Designing a nanobody against a bdelloid rotifer glutaredoxin domain

A phenylalanine in a surface loop was the most distinctive residue of the site on this target, a glutaredoxin domain-containing protein from Bdelloidea. The starting nanobody surrounded its ring with side chains from the framework and all three complementarity-determining regions (CDRs). All structures and binding effects described here came from computational prediction, and none from laboratory measurement.

Target sequence: MSGSTKNFVNNKVSARRIMVFGKSKDPDSHQVKQILEQYLLPKDSYEWIDIETRQDCKQMENYFRTLCFTDRRQTPYIFIDQLYFGSLFELNLSHKDGSLKNVLLK

Starting nanobody sequence: QVQLVESGGGSVQAGGSLRLSCAASGQTSSILAIGWFRQAPGKEREGVAALWIGYSRLYYADSVKGRFTVSLDNAKNTVYLQMNSLKPEDTALYYCAAVLLERDSSGKKQIQIYWGQGTQVTVSA

Computed backbone of the complex, before any changes:
Amino acid sequence: MSGSTKNFVNNKVSARRIMVFGKSKDPDSHQVKQILEQYLLPKDSYEWIDIETRQDCKQMENYFRTLCFTDRRQTPYIFIDQLYFGSLFELNLSHKDGSLKNVLLK
Amino acid sequence: QVQLVESGGGSVQAGGSLRLSCAASGQTSSILAIGWFRQAPGKEREGVAALWIGYSRLYYADSVKGRFTVSLDNAKNTVYLQMNSLKPEDTALYYCAAVLLERDSSGKKQIQIYWGQGTQVTVSA
């Protein structure tokens, strides 16, 4: 049972309005970081966590499959207002159509 | 806390259809997401279909896209999984699951996941 990993994820998702779990060597994670940086988000409302070198990385990814109802094993995992928003595809689509600003800057 | 009760499972021939229901009761206003997982013998439990309520976003596993439809009846607090063009590979125990944002014993809001007991779907060739 990965109780500490689950608690860590749940605490972070609950504590930050915009919470991203990514990997520094993952191009999709990098691109999501670059997109989000354009919005000048308040420091207290946005957090990026690199999971790649964590001891519990595999357990965390297994938990994301459950929490997000997905078989996807690819970073990044983006949570906004405790809701699973998606990954690069969903964020970039909302960025390009202009709707992401409204989601991020409430 | 919520309770999730699945129904509608059964046996059907390949190509057939079934509709699963998951009735939610309790603190249903706290649900962030609700949907379906399945587990076949000897395999890992996998996500099938889900609805993320705040974004009205639907998710479908690639293996079921175009064949399965998830929907929600808010008045009945019931999520449905319409399963069409069923294949023997869809044979599994199907679980309803919900993700909630709830206060724990110390009053802090936390993500919690609740599961139903499961309903069996068997698809014969």
């Amino acid at each position: 049972m990965s109780g500490s990993t689950k608690n860590f994820v749940n605490n972070k998702v609950s504590a930050r309005r915009i919470m991203v779990f990514g990997k520094s060597k993952d191009p999709d994670s990098h691109q999501v970081k670059q997109i989000l940086e354009q919005y000048l988000l308040p420091k207290d409302s946005y957090e990026w966590i690199d999971i790649e070198t964590r001891q519990d990385c595999k357990q965390m990814e297994n938990y994301f499959r459950t929490l997000c109802f997905t078989d996807r094993r690819q970073t990044p995992y983006i949570f906004i207002d405790q809701l699973y928003f998606g990954s690069l595809f969903e964020l970039n689509l909302s960025h390009k159509d202009g709707s992401l600003k409204n989601v991020l800057l409430k | 806390q919520v309770q999730l009760v699945e129904s509608g499972g059964g046996s059907v021939q390949a190509g057939g259809s079934l509709r699963l229901s998951c009735a939610a009761s309790g603190q249903t206003s706290s649900i962030l997401a609700i949907g379906w997982f399945r587990q076949a013998p000897g395999k890992e439990r996998e996500g099938v279909a889900a609805l993320w309520i705040g974004y009205s976003r639907l998710y479908y596993a690639d293996s079921v896209k175009g064949r399965f439809t998830v929907s929600l009846d808010n008045a009945k607090n019931t999520v449905y999984l319409q399963m069409n063009s069923l294949k023997p590979e869809d044979t599994a125990l199907y679980y309803c699951a919900a993700v909630l944002l709830e206060r724990d014993s110390s009053g802090k809001k936390q993500i919690q996941i609740y599961w139903g007991q499961g309903t069996q779907v068997t698809v014969s060739a």

Residues are numbered sequentially along each chain, without an antibody numbering scheme. The phenylalanine was target F69, enclosed by binder A33, F37, A50, W52, Y59, A97 and V99. CDR2 also lay along the target strand carrying L83, Y84 and F85, while CDR3 reached the helices bearing N10, V13 and L67. Each design added substitutions to the running best, initially the starting nanobody. All substitutions were in the binder.

The first design carried Y59Q and I111K and, versus the running best, was predicted to bind worse. In CDR2, Y59 had rested on target F69 and T70 and hydrogen-bonded to the D71 backbone, whereas glutamine turned to C68 and Y84. In CDR3, lysine left target N10 and V13 for L67 and Q82. Either rearrangement could have been costly.

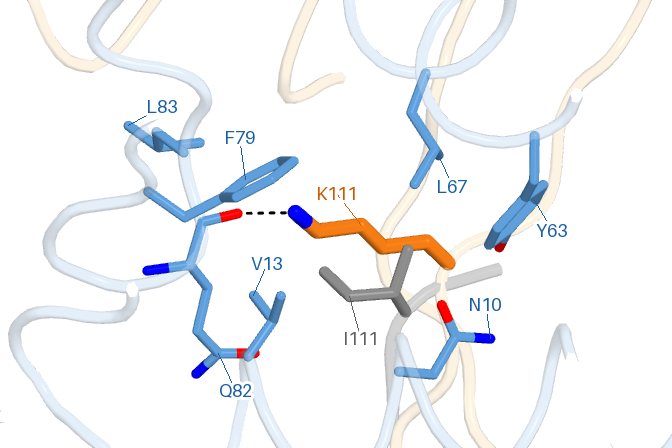
I111K among target N10, V13, L67 and Q82, with the old side chain gray, the new one orange and target residues blue. Dashes in these pictures mark polar contacts in a single prediction; the text counts only contacts that most of the models share.

The pair G35Y and Y55T underperformed the running best in the prediction. Y35, in CDR1, gained contact with target F69 and a hydrogen bond to the L67 backbone. In CDR2, however, threonine lost the hold that Y55 had on target I80, L83 and F85, probably because it was too short to reach them.

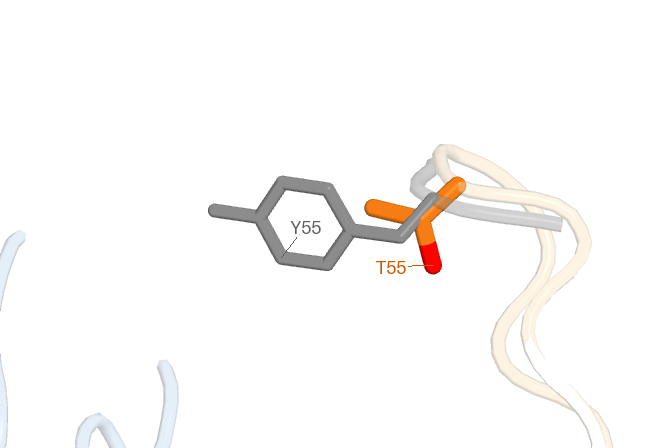
Y55T, with the old binder overlaid on the new pose and no target residue near enough to be drawn.

With Y55W and I111Q present, the binder's modelled hold on the target stayed about the same. Tryptophan covered target I80, L83, F85 and V103 and hydrogen-bonded to the Y84 backbone. Glutamine gave up packing on target N10 and V13 for contacts with L67 and Q82. A gain and a loss may have cancelled, and neither substitution was kept.

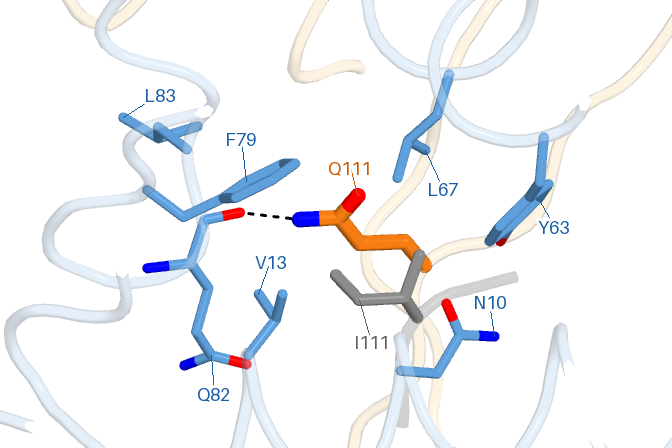
I111Q beside target N10, V13, L67 and Q82.

Put simply, L101P and K109Y in CDR3 made the binder stick less tightly in the model. Proline largely withdrew from target Q82, where leucine had packed, and position 109 only grazed S14 before and after. Framework E44 also lost its salt bridges to target R65 and R73, suggesting effects beyond the altered loop.

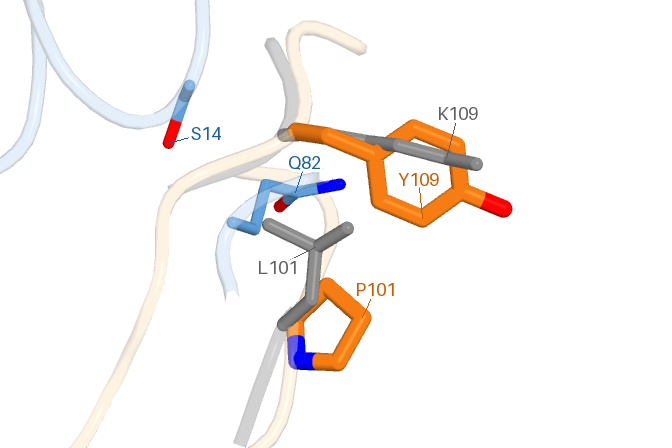
L101P and K109Y with target S14 and Q82.

Versus the running best, a design with I34S and R57D was predicted to bind worse. Position 34 in CDR1 hardly met the target in either form. In CDR2, R57 had lain against target F85 and hydrogen-bonded to its backbone. The short, acidic aspartate did neither, and may have been unwelcome near target E90.

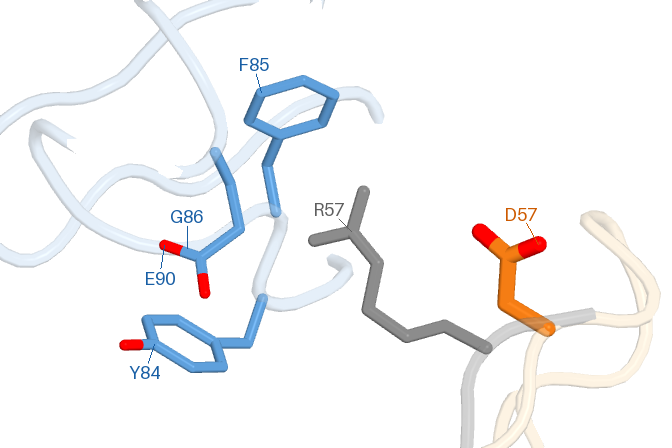
R57D near target Y84, F85 and E90.

The combination of L32P and Y55W outperformed the running best in the prediction. Tryptophan again spread across target I80, L83, F85 and V103 and bonded to the Y84 backbone, while proline in CDR1 kept L83 but released Q82. The larger ring plausibly suited this hydrophobic patch, although its contribution was not isolated. Both substitutions were carried forward.

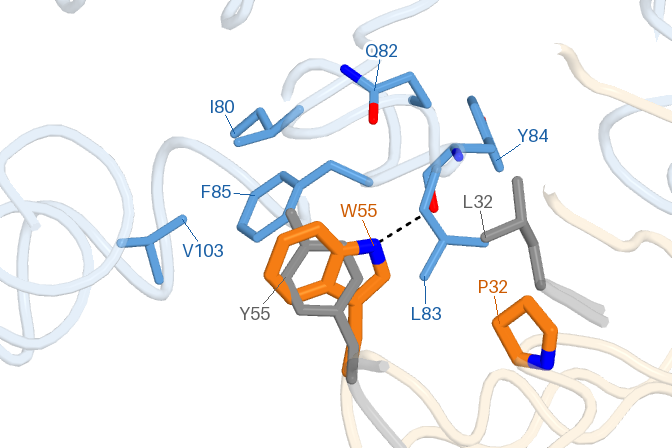
Y55W and L32P with target I80, Q82, L83, Y84, F85 and V103.

Once W55I and L101F were introduced, the computed hold loosened greatly. Phenylalanine at 101 added target L83 to the existing Q82 contact, but isoleucine retained none of the tryptophan's contacts. Hydrophobicity alone appeared insufficient at 55 without the reach of a ring.

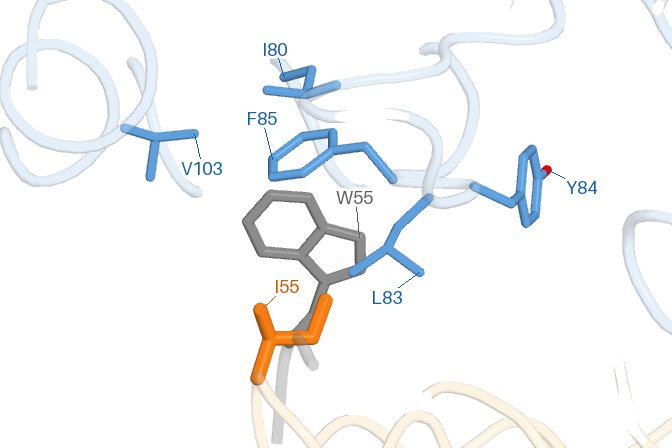
W55I opposite target I80, L83, F85 and V103.

G54K and Q110I made the binder stick more tightly in the model. In CDR2, glycine had only brushed target L83, whereas lysine packed against it and formed a salt bridge with D81. In CDR3, isoleucine gave up the glutamine's hydrogen bond to target S14. The new charge pair was the likelier source of the gain, and both substitutions entered the running best.

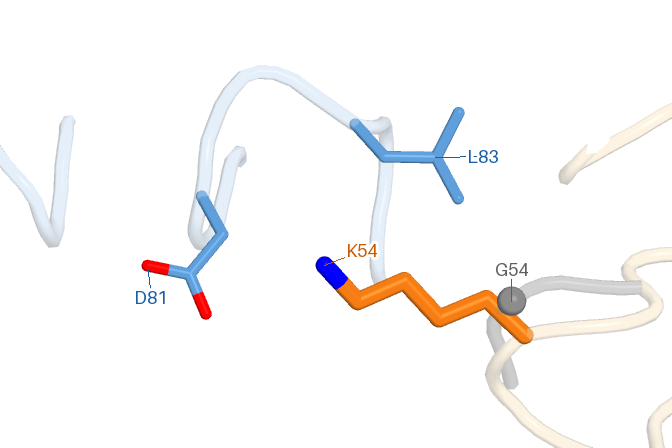
G54K with target D81 and L83.

Versus the running best, L101I with I111V was predicted to bind about equally well. Isoleucine preserved the contact with target Q82, and valine exchanged V13 for N10 and L67. These CDR3 positions seemed to tolerate this modest reshaping, but the running best was retained.

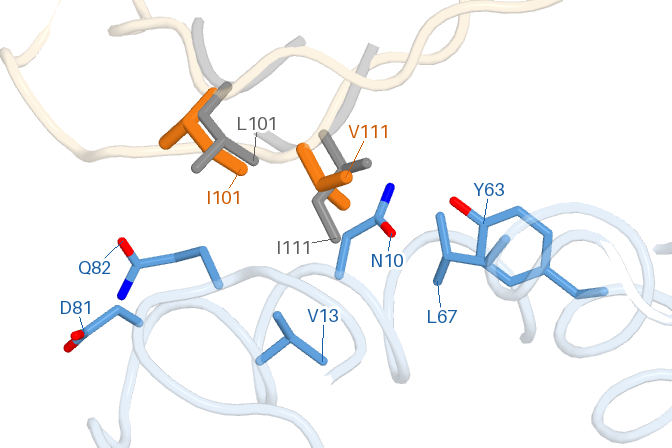
I111V and L101I among target N10, V13, L67 and Q82.

The design bearing R57A and K108R fell far below the running best in predicted binding. Alanine lost the arginine's hydrogen bond to the target F85 backbone and its packing on E90. In CDR3, position 108 traded a hydrogen bond to target N11 for contact with S14. Suspicion fell mainly on 57, since the other substitution was conservative.

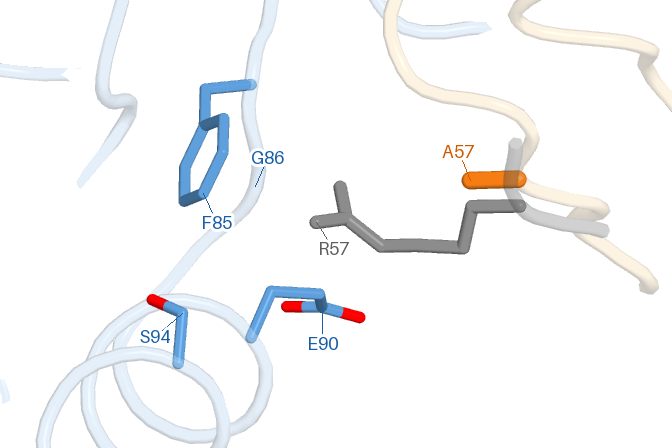
R57A near target F85 and E90.

With R57Y and I113R in place, the modelled hold weakened sharply. Tyrosine still bonded to the target F85 backbone but no longer touched E90. In CDR3, arginine replaced packing on target T66 with a hydrogen bond to its backbone, and framework contacts with target R65 and T70 disappeared. Either removing the charge at 57 or placing one beside target L67 could have been responsible.

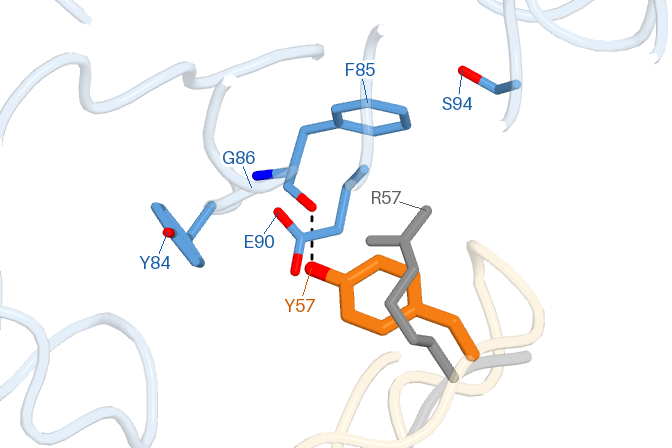
R57Y beside target Y84, F85 and E90.

Put simply, L101K and I111L reduced the predicted grip. Lysine still lay against target Q82, and leucine moved from V13 to Q82 as well. Leaving the hydrophobic V13 may have mattered, but valine had done so without evident cost, so the contacts did not clearly explain the result.

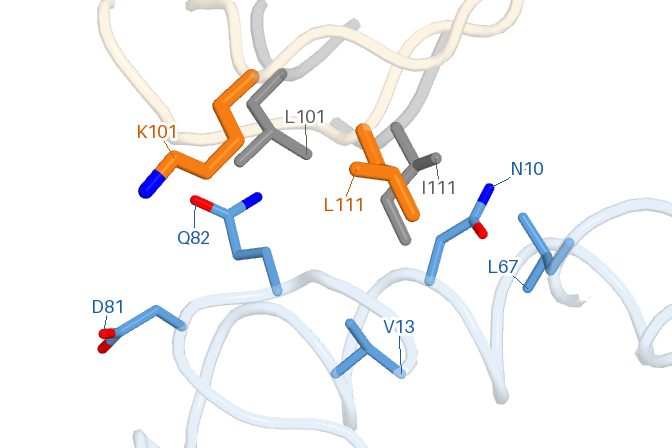
I111L and L101K with target V13, L67 and Q82.

Compared with the running best, Y59L with I110S was expected to bind worse. Leucine lost the tyrosine's packing on target F69 and T70 and its hydrogen bond to T70, while position 110 made only glancing contact either way. As with glutamine earlier, the result suggested that this loop favored an aromatic ring with a hydroxyl at 59.

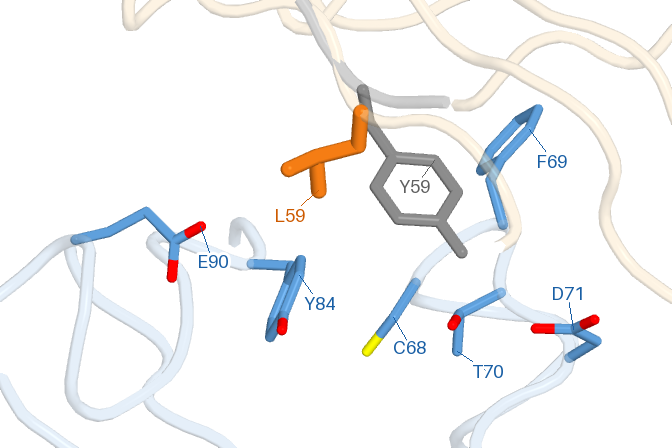
Y59L near target C68, F69, T70 and Y84.

The pair G35W and W55A stood far below the running best in the prediction. No reliable bound arrangement emerged, so the new contacts could not be interpreted. Alanine removed the ring that had covered the target F85 patch, and tryptophan at 35 may have crowded the space beside target F69.

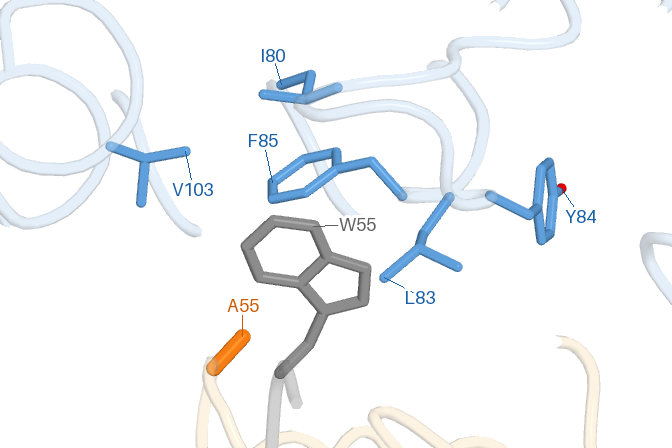
W55A with target I80, L83, F85 and V103.

When P32L and W52Y were present, the computed hold tightened. Restoring leucine at 32 moved its contact from target L83 to Q82. In CDR2, tyrosine kept the tryptophan's packing on target L83 and Y84, released F69, and hydrogen-bonded to the C68 backbone, while binder A33 regained F69. The slimmer ring and its hydroxyl may have fitted better, though the two effects were not separated. Both were carried forward.

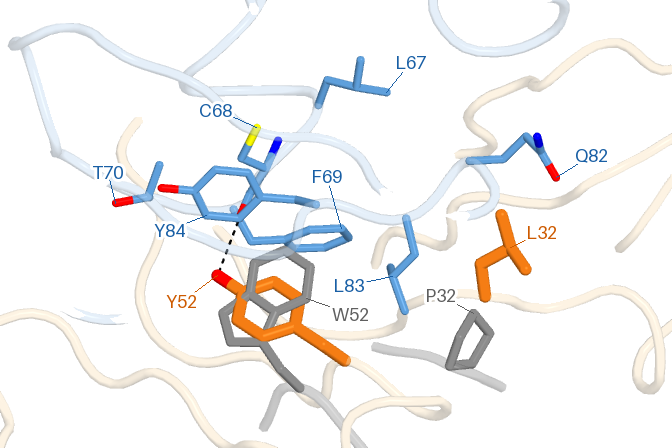
W52Y and P32L among target C68, F69, Q82, L83 and Y84.

I34N and R57V made the binder stick far less tightly in the model. Position 34 remained at the fringe of target F69, though a polar residue there might have disturbed the nanobody's own core. Valine could not supply the arginine's hydrogen bond to the target F85 backbone, and binder W55 lost its bond to Y84.

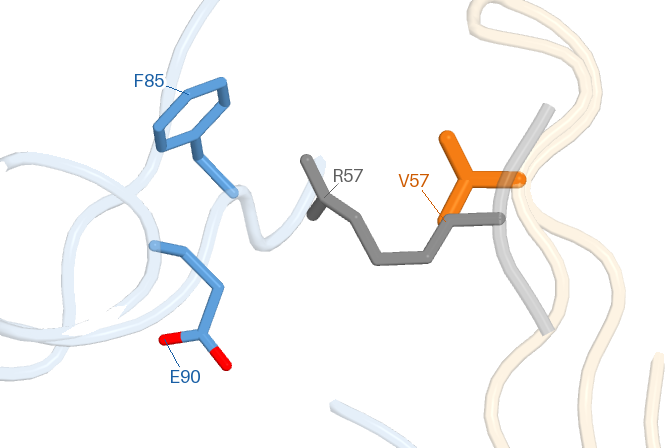
R57V near target F85 and E90.

Versus the running best, W55L with I110S was predicted to bind much worse. Of the tryptophan's partners, leucine kept only target L83, and neighboring binder K54 lost its salt bridge to D81. Serine also relinquished the packing on target N10 and N11 that I110 had by then acquired. Both side chains were probably too small to cover these surfaces.

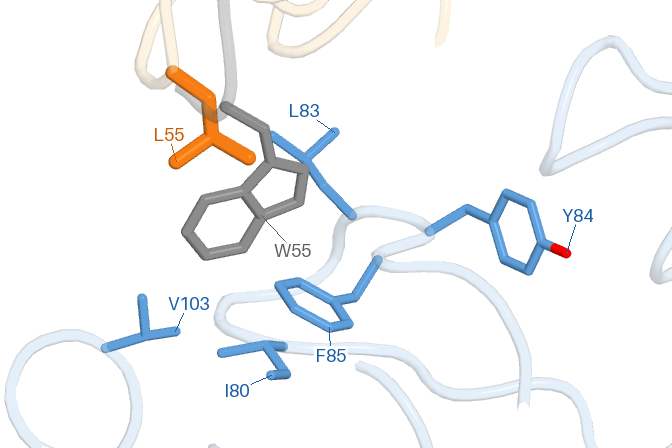
W55L opposite target I80, L83, F85 and V103.

The combination of Y52Q and V99T greatly underperformed the running best in the prediction. Glutamine bonded to the target Y84 backbone but lost the tyrosine's packing and its bond to C68. In CDR3, threonine kept target F69 but lost L67. Greater polarity seemed a poor match for this largely hydrophobic center.

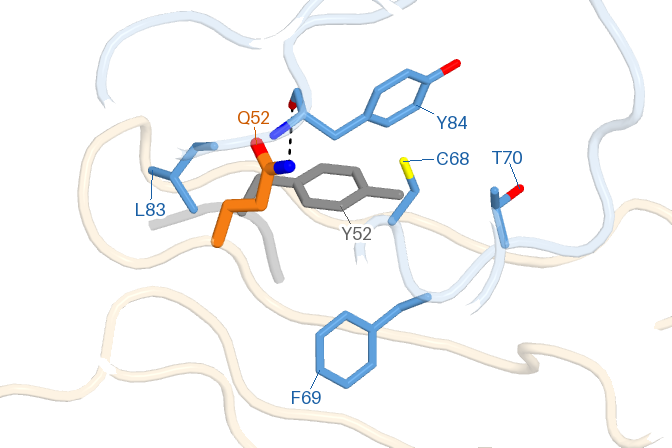
Y52Q among target C68, F69, L83 and Y84.

With K54H and A98L present, the modelled hold loosened greatly. Histidine hydrogen-bonded to target K106, removing a close approach of like charges, but gave up the salt bridge and packing with D81. Position 98 in CDR3 scarcely touched target F69 in either form. The lost charge pair was a plausible cause, as was strain from the larger leucine within the binder.

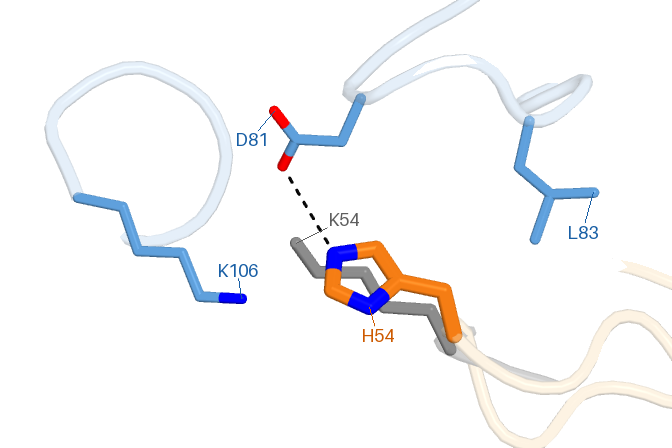
K54H with target D81, L83 and K106.

The best design overall was the one produced by P32L and W52Y. It differed from the starting nanobody by W52Y, G54K, Y55W and Q110I, and was predicted to bind far better, with a confidently modelled interface.

Final nanobody sequence: QVQLVESGGGSVQAGGSLRLSCAASGQTSSILAIGWFRQAPGKEREGVAALYIKWSRLYYADSVKGRFTVSLDNAKNTVYLQMNSLKPEDTALYYCAAVLLERDSSGKKIIQIYWGQGTQVTVSA

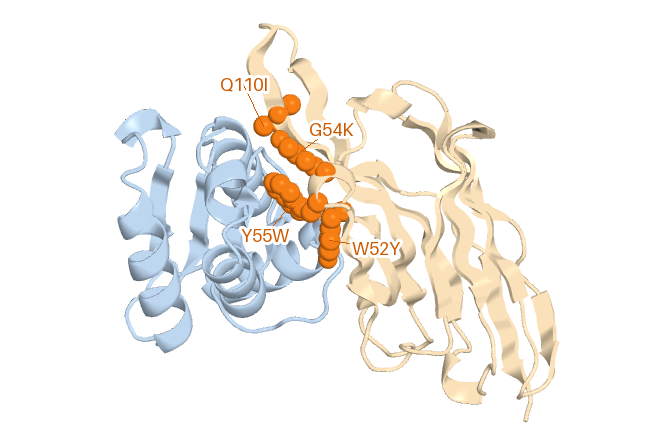
The whole final complex, with the target pale blue, the binder pale orange and side chains that differ from the start shown as orange spheres.

The predictions favored a binder that enclosed target F69 with small and hydrophobic side chains, including A33, F37, A50, A97 and V99, and gripped the adjacent strand with CDR2. They favored a large aromatic at 55, tryptophan in the best design, over target I80, L83, F85 and V103. They also favored tyrosine at 52 for the target C68 backbone, lysine at 54 for D81, arginine at 57 for the F85 backbone, and tyrosine at 59 for F69 and T70. In CDR3, aliphatic residues at 101, 110 and 111 suited the surface around target Q82, N10 and V13.

Designs fared worse in the predictions when they had a nonaromatic residue at 55, replaced K54, R57 or Y59, put a bulky ring at 35, or made 52 and 99 more polar together. Because the substitutions came in pairs, each preference remained an inference, best supported at 55 and 57, where several different replacements pointed the same way.